The target is an acylphosphatase from Actinomycetes.

Target sequence: MRAAEATITGRVQGVGYRFAAVRRARELGLRGWVRNARDGTVRALIIGDDSAVAQMLDWCSSGPPAALVANVHAVERHPSDYADVTDFDLLP

Starting antibody Fv, with VH and VL each numbered sequentially: VH: QVQLQQWGAGLLKPSETLSLTCAVYGGSFTRDFWSWIRQPPGKGLEWIGEIEHSGDKNYNPSLKSRVTMSVDTSKNQFSLKVSSVTAADTAVYFCARLRYTYVYLDVWGKGTTVTVSS VL: QSVLTQPPSASGTPGQRVSISCSGSSSNIGSQSVWWYQQLPGTAPKLLIFNNNKRPSGVPDRFSGSKSGTSASLAISGLRSEDEADYYCAADDFSLIATVFGTGTKVTVL

Co-folded model of the target and the binder:
């Protein structure tokens, strides 16, 4: 069980990134959320099995076809701090 | 209680641009997500795309080259354009609210019949 | 196109149980929540089941949903004449980054 908070930079807003991320994360059985930030980045909390989290972070570096991802910066979090996060939410 | 009211031109000639608008009442336009779905006569449902108040959007890959969705956040409205229409675009067009927790379309407009003449 | 496949029709007599299958793939039903719609003639679809097996408020408990593997099923127990309608399954597809609908099933009450 692993939790990571990712900051995704590049041409990542307005390209359907969050819609694609939700679908991929749910395919991998992950919990968390994805949102746009005012600085132009996409932010995500990614919680689940170690291999599923790794696959999601790898996907984040590519994103949907219209995205041009420059960087994915991940910070490790403690999964027990997010027991109330039960699904993977698309945040505005 | 969320309500959707939709309108637009219902009769088009081939090559024209279909343009539809949906107004959102009784809910939070900026918290929810918005979709267009169509249904040709006697056929099933086809998802067209989804949009958020920020303008972030995602389209059905088979329609992507001809579809444009937009929002007017000041009016709580979202719109659909389909360019270069043919008879295959004849359908009832629905707007709907997308709930993203478990992802489903729960509130639908009444539909707008669009006919593309020969 | 990853269209979810349903039988074109199903029928039963009042009081019987009718089941409608929905066949998909690993990119949709295999990994994503399934929802179902009822569409009466000349009306917009109405949500019947979401998150595989949950009913919104106002939907009778004689409607039930399930999924297994890449397939889902809607069951209507205690069939009534007002259940005569078209029924559609739906799911997200993560490969298409899209919502996909089933081909639709017309339920006839005999």
């Amino acid at each position: 069980m692993r939790a990571a908070e990712a900051t995704i930079t590049g041409r990542v807003q307005g390209v359907g990134y969050r819609f694609a991320a939700v679908r991929r994360a749910r395919e991998l059985g992950l919990r968390g959320w994805v949102r746009n930030a005012r600085d132009g980045t996409v932010r995500a909390l990614i919680i689940g099995d170690d291999s599923a989290v790794a696959q999601m972070l790898d996907w984040c570096s590519s994103g949907p076809p219209a995205a041009l991802v420059a960087n994915v910066h991940a910070v490790e979090r403690h999964p027990s701090d997010y027991a109330d996060v039960t699904d993977f939410d698309l945040l505005p | 209680q969320v309500q959707l009211q939709q309108w637009g031109a219902g009769l088009l000639k081939p090559s024209e641009t279909l343009s539809l608008t949906c107004a959102v009442y009784g809910g939070s336009f900026t918290r929810d997500f918005w979709s267009w779905i169509r249904q040709p006569p006697g056929k099933g449902l086809e998802w067209i795309g989804e949009i958020e108040h920020s303008g972030d959007k995602n389209y059905n890959p088979s329609l992507k080259s001809r579809v444009t969705m937009s929002v007017d956040t000041s009016k709580n409205q979202f719109s659909l354009k389909v360019s270069s229409v043919t008879a295959a675009d004849t359908a009832v067009y629905f707007c709907a609210r997308l709930r993203y927790t478990y992802v489903y379309l729960d509130v639908w407009g009444k539909g707008t019949t669009v006919t593309v003449s020969s | 196109q990853s269209v979810l496949t349903q039988p074109p029709s199903a029928s039963g007599t009042p009081g019987q149980r009718v089941s409608i299958s929905c066949s998909g793939s690993s990119s949709n039903i295999g990994s994503q929540s399934v929802w179902w719609y009822q569409q009466l003639p000349g009306t917009a679809p109405k949500l019947l089941i979401f998150n595989n097996n949950k009913r919104p408020s106002g939907v009778p408990d004689r409607f039930s949903g399930s999924k297994s593997g890449t397939s889902a099923s809607l069951a209507i127990s205690g069939l009534r004449s007002e259940d005569e309608a078209d029924y559609y399954c739906a799911a997200d597809d993560f490969s298409l980054i899209a919502t996909v609908f089933g081909t639709g099933t017309k339920v006839t009450v005999l």

All structures and binding effects described here are computed predictions, not measurements.

The first mutant changes VH glutamate 52 to glutamine, and the predicted effect on binding is strongly unfavorable. In the starting design, VH Glu52 forms a salt bridge with target Arg18 and rests against target Pro92. The mutant cannot be placed reliably on the target. Glutamine keeps the size but drops the charge, which suggests that the salt bridge matters.

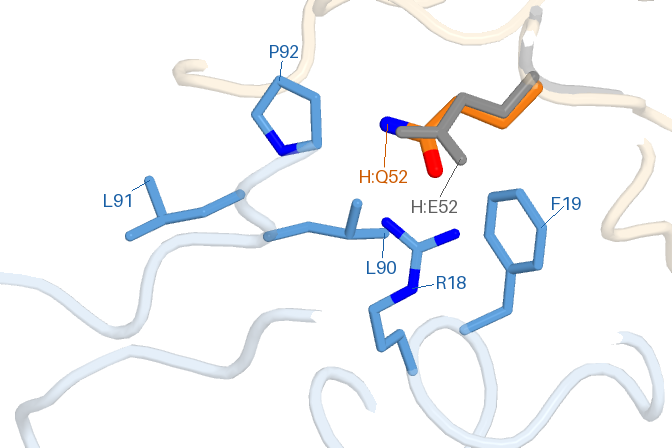
VH glutamate 52 (gray) to glutamine (orange), overlaid on the earlier pose, with target residues including Arg18 and Pro92 in blue. In every panel, a dashed line is a polar contact in that particular model; a bond that most other predictions lack is treated as absent in the text.

With VH lysine 57 to methionine and VH asparagine 58 to tryptophan, the model reckons the mutant a much weaker binder than the start. VH Lys57 only grazes the target, while VH Asn58 lies against target Phe19. No dependable pose emerges. Tryptophan may be too bulky here, though the pair does not separate the two replacements.

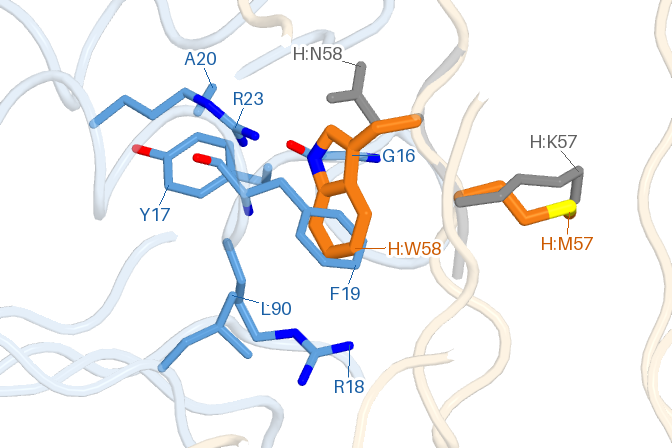
VH lysine 57 to methionine and asparagine 58 to tryptophan, overlaid on the earlier pose near target Gly16, Phe19 and Arg23.

Given VH glutamate 52 to aspartate, the model expects improved binding. The salt bridge to target Arg18 survives, while the contact with target Pro92 goes. Read alongside the glutamine mutant, this points to charge as the essential feature, and the shorter side chain may hold it in place more easily. This becomes the best design so far.

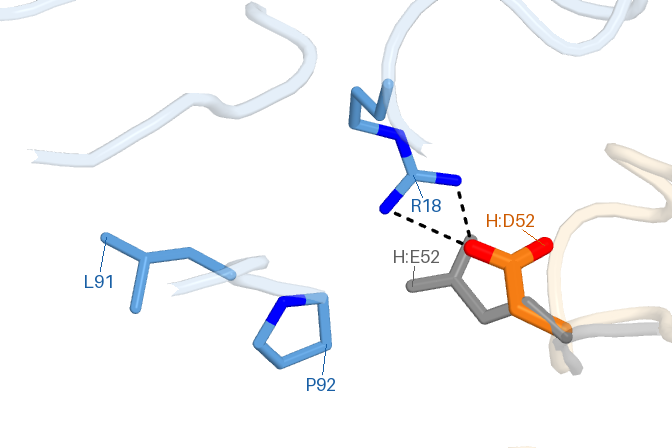
VH glutamate 52 to aspartate, with target Arg18, Leu91 and Pro92.

Changing VL phenylalanine 94 to tryptophan and VL isoleucine 97 to asparagine moves predicted binding upward. The larger ring still covers target Arg23 and Glu27 and now reaches Arg24 on the same helix. VL Asn97 keeps the contact with target Ala20 and adds a hydrogen bond to target Arg23. Elsewhere, VH Phe33 picks up target Pro92. Either replacement could account for the gain, and both are carried forward.

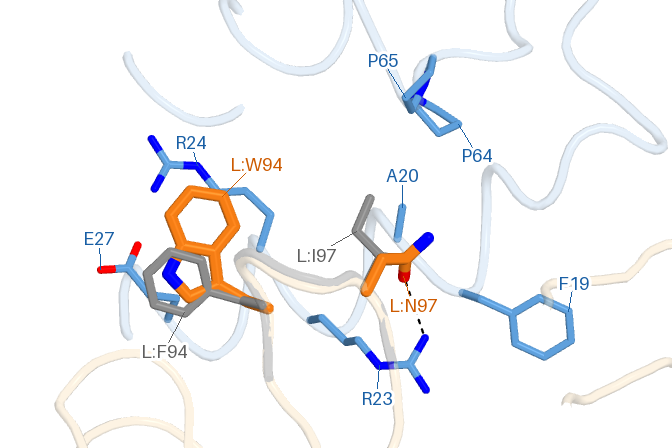
VL phenylalanine 94 to tryptophan and isoleucine 97 to asparagine, with target Ala20, Arg23, Arg24 and Glu27.

VH arginine 31 to serine, set against the best design so far, is roughly a tie in predicted binding. Both side chains merely brush target Pro92, so neither length nor charge seems to count for much here. VH Arg31 stays.

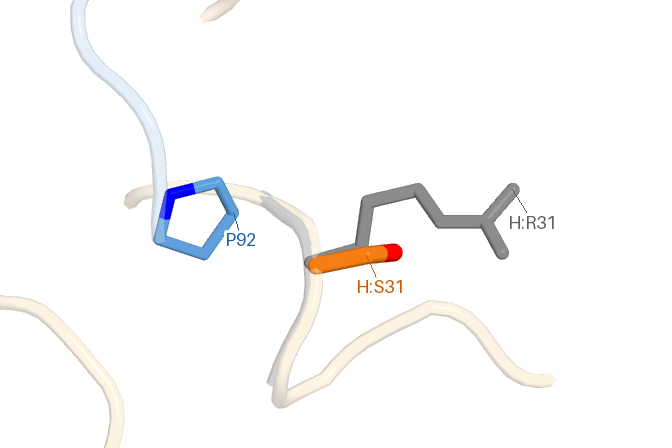
VH arginine 31 to serine, with target Pro92.

For VH glutamate 50 to methionine, the computed effect on binding is unfavorable. Methionine still sits against target Phe19 but cannot keep the salt bridge to target Arg23, and VH Phe33 loses target Pro92. New hydrogen bonds to that arginine, from VH Asn58 and through a backbone contact at VL Asn97, apparently do not make up for the missing charge.

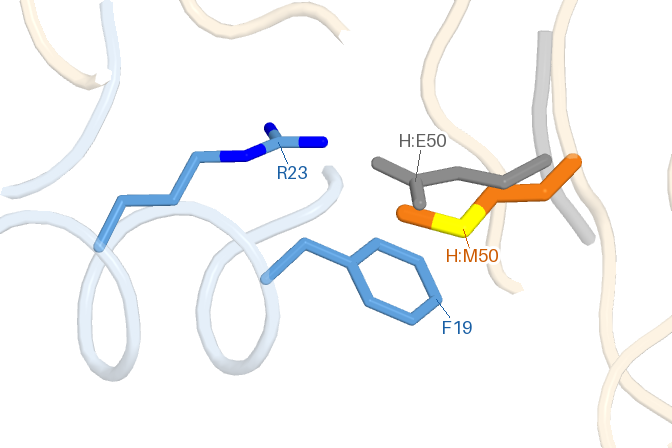
VH glutamate 50 to methionine, with target Phe19 and Arg23.

The mutant combining VL glutamine 32 to histidine with VL asparagine 97 to tyrosine is, by the model's reckoning, a weaker binder than the best design so far. VL His32 trades a hydrogen bond to the backbone of target Arg23 for packing against target Arg23 and Glu27. VL Tyr97 stays on target Ala20, but its hydrogen bond goes to target Trp59 instead of Arg23. Losing these bonds to the arginine is a plausible cause, though neither replacement is isolated.

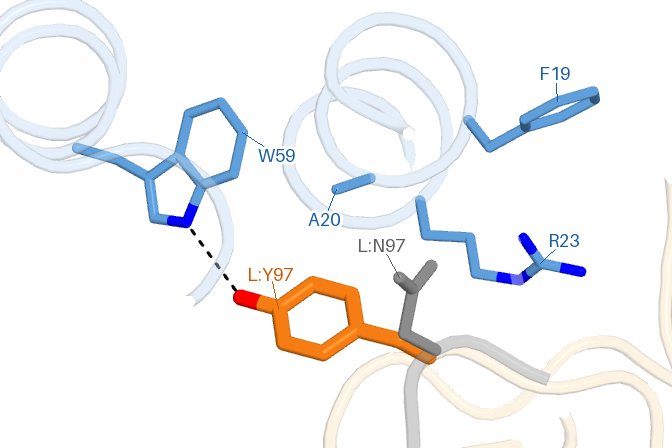
VL asparagine 97 to tyrosine, with target Ala20, Arg23 and Trp59.

Given VH asparagine 58 to phenylalanine, binding is expected to be greatly diminished. The small amide lies against target Phe19, and with a ring in its place the model finds no convincing pose. Together with the earlier tryptophan mutant, this suggests that a large aromatic group does not fit here, even beside an aromatic target residue.

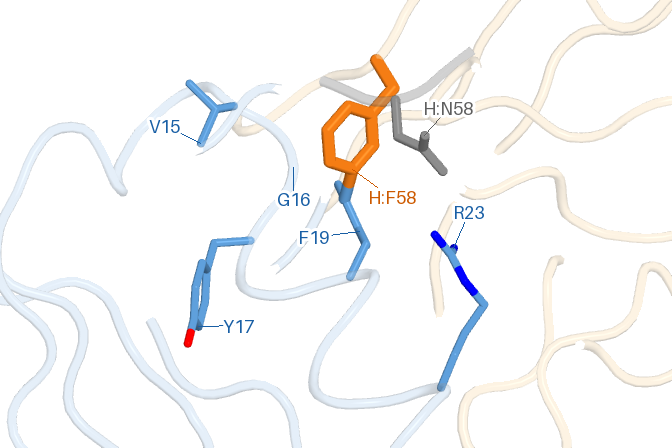
VH asparagine 58 to phenylalanine, with target Gly16, Phe19 and Arg23.

Changing VH tyrosine 100 to leucine sends predicted binding sharply downward. The tyrosine makes only glancing contact with target Asp89 and Leu90, yet the mutant has no reliable pose. Those light contacts do not explain so large a loss.

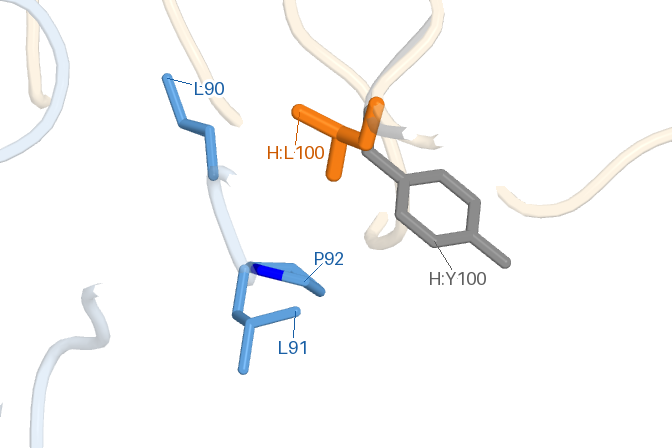
VH tyrosine 100 to leucine, overlaid on the earlier pose near target Leu90, Leu91 and Pro92.

When VH glutamate 50 to threonine is paired with VH isoleucine 51 to arginine, the predicted advantage goes to the best design so far. Like methionine, VH Thr50 keeps target Phe19 and gives up the salt bridge to target Arg23. VH Ile51 hardly reaches the target, and VH Arg51 makes no steady contact. Neighboring contacts shift: VH Asn58 gains a hydrogen bond to target Arg23, for example, while VL Asn97 loses target Ala20. The missing salt bridge again seems a likely cause, although the new arginine may contribute.

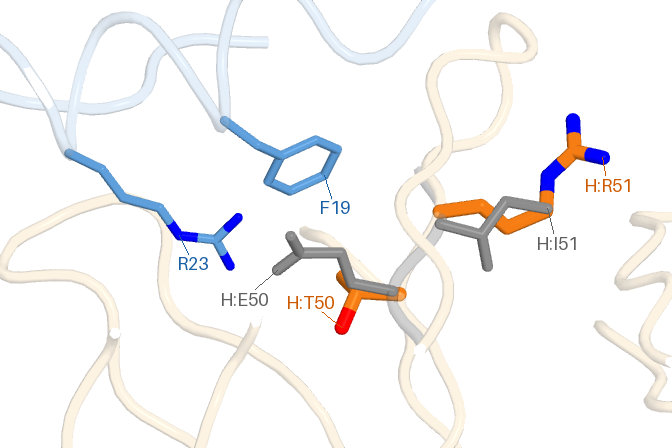
VH glutamate 50 to threonine and isoleucine 51 to arginine, with target Phe19 and Arg23.

VL glutamine 32 to arginine has a strongly unfavorable effect on modelled binding. The glutamine hydrogen-bonds to the backbone of target Arg23, whereas the mutant yields no trustworthy pose. A long, positive side chain may be poorly suited to a target helix that already carries Arg23, Arg24 and Arg26.

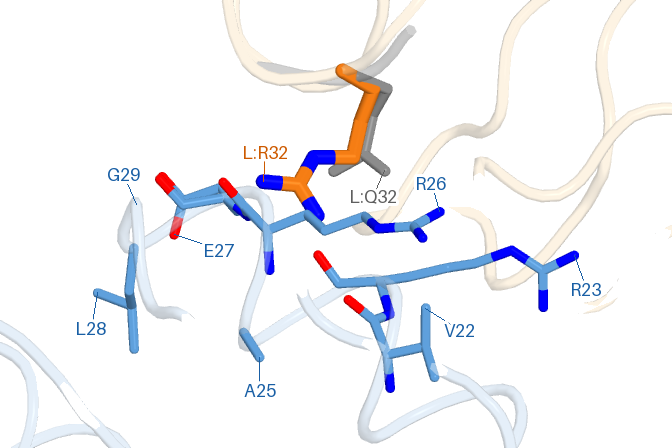
VL glutamine 32 to arginine, overlaid on the earlier pose near target Arg23, Arg26 and Glu27.

With VL asparagine 97 to glutamate, the model rates the mutant a far weaker binder than the best design so far. The packing against target Ala20 and the hydrogen bond to target Arg23 fade to marginal contacts with those residues and with target Pro64 and Pro65. No salt bridge forms despite the nearby arginine, so the longer side chain may leave its charge unpaired.

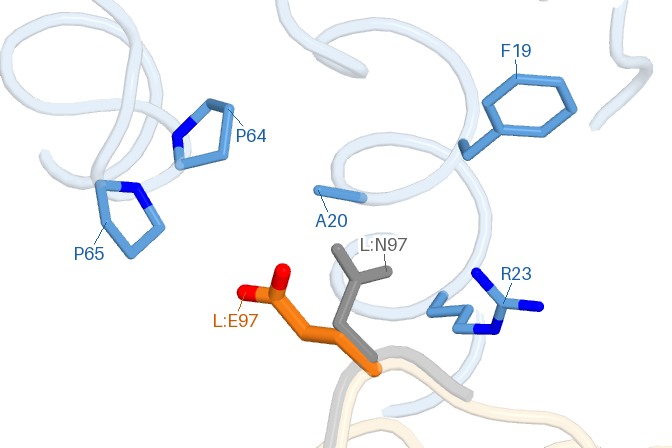
VL asparagine 97 to glutamate, with target Ala20, Arg23, Pro64 and Pro65.

Given VH phenylalanine 33 to leucine and VL tryptophan 94 to phenylalanine, the model expects much poorer binding. VH Phe33 nestles against target Phe19, Leu90 and Pro92, and VL Trp94 spans target Arg23, Arg24 and Glu27. The mutant cannot be positioned with confidence. Since earlier designs hold a pose with VL Phe94, suspicion falls on the loss of the VH ring, but that replacement is not tested alone.

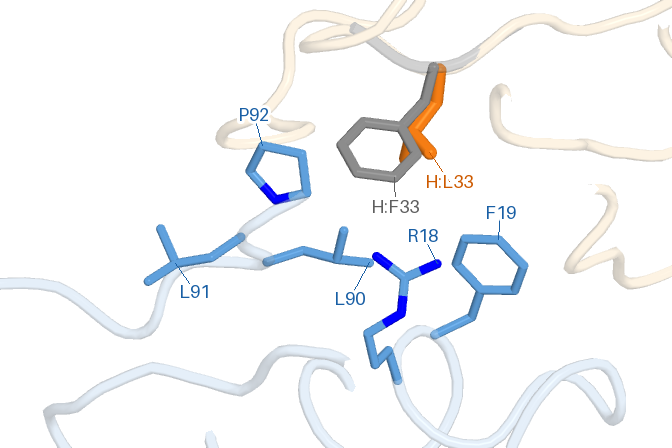
VH phenylalanine 33 to leucine, with target Phe19, Leu90 and Pro92.

Changing VH threonine 101 to glycine shifts predicted binding upward. Threonine only skims target Arg26 and Asp89, whereas glycine forms a backbone-to-backbone hydrogen bond with target Leu90. With no side chain and more backbone freedom, it probably lets CDR-H3 approach more closely. VL Asp92 also gains a salt bridge to target Arg26, and VH Phe33 exchanges target Pro92 for Leu91. VH Gly101 is carried forward.

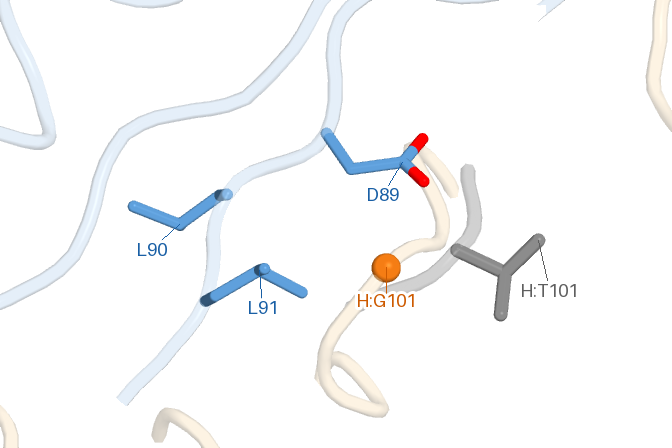
VH threonine 101 to glycine, with target Asp89, Leu90 and Leu91.

Pairing VH phenylalanine 33 to isoleucine with VH glycine 101 to serine leaves a large predicted advantage with the best design so far. VH Ile33 holds target Phe19 but no longer reaches Leu90 or Leu91. VH Ser101 loses the backbone hydrogen bond and, like threonine, only grazes target Arg26 and Asp89. VH Tyr100 also loses its packing against target Pro92, and VL Asp92 its salt bridge to target Arg26. Both replacements plausibly loosen the hold on the end of the target chain, and neither is kept.

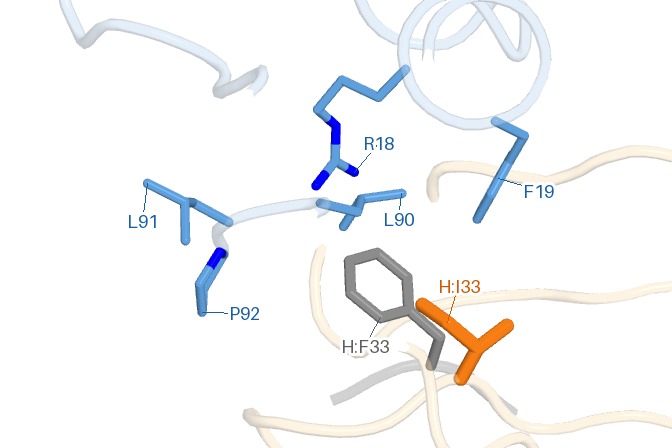
VH phenylalanine 33 to isoleucine, with target Phe19, Leu90 and Leu91.

The best design overall carries VH Asp52, VH Gly101, VL Trp94 and VL Asn97, and is predicted to bind far better than the start.

Its sequence: VH: QVQLQQWGAGLLKPSETLSLTCAVYGGSFTRDFWSWIRQPPGKGLEWIGEIDHSGDKNYNPSLKSRVTMSVDTSKNQFSLKVSSVTAADTAVYFCARLRYGYVYLDVWGKGTTVTVSS VL: QSVLTQPPSASGTPGQRVSISCSGSSSNIGSQSVWWYQQLPGTAPKLLIFNNNKRPSGVPDRFSGSKSGTSASLAISGLRSEDEADYYCAADDWSLNATVFGTGTKVTVL

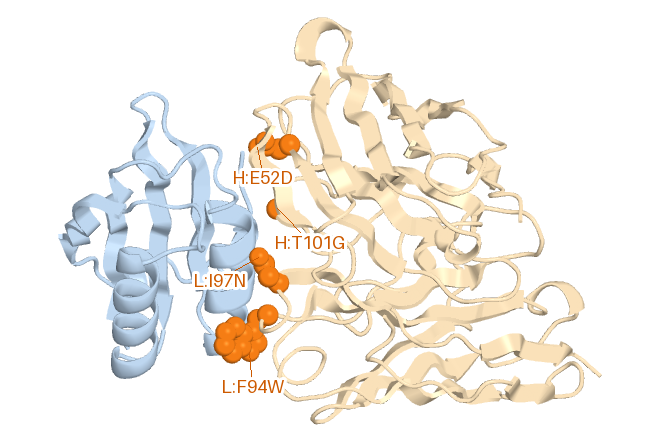
The whole final complex, with the target in pale blue, the binder in pale orange and side chains that differ from the start as orange spheres.

The predictions favor a binder that meets the arginines of the target helix with well-placed acids: VH Asp52 and Asp56 for target Arg18, VH Glu50 for target Arg23, and VL Asp92 for target Arg23 and Arg26. Around these they favor neutral amides, with VL Gln32 and Asn97 hydrogen-bonding to target Arg23 and VH Asn58 beside target Phe19. Aromatic rings appear to suit VH 33, between target Phe19 and Leu90, and VL 94, along the helix, although that evidence comes from paired replacements. Against target Leu90 to Pro92, the preference is for tyrosine at VH 100 and glycine at VH 101, where the backbone makes the bond.

The same predictions argue against removing the negative charge at VH 50 or 52, placing a large ring at VH 58, and trading the rings at VH 33 or 100 for aliphatic side chains. They also disfavor arginine at VL 32 and glutamate at VL 97, where the target is better met by an uncharged hydrogen-bonding partner.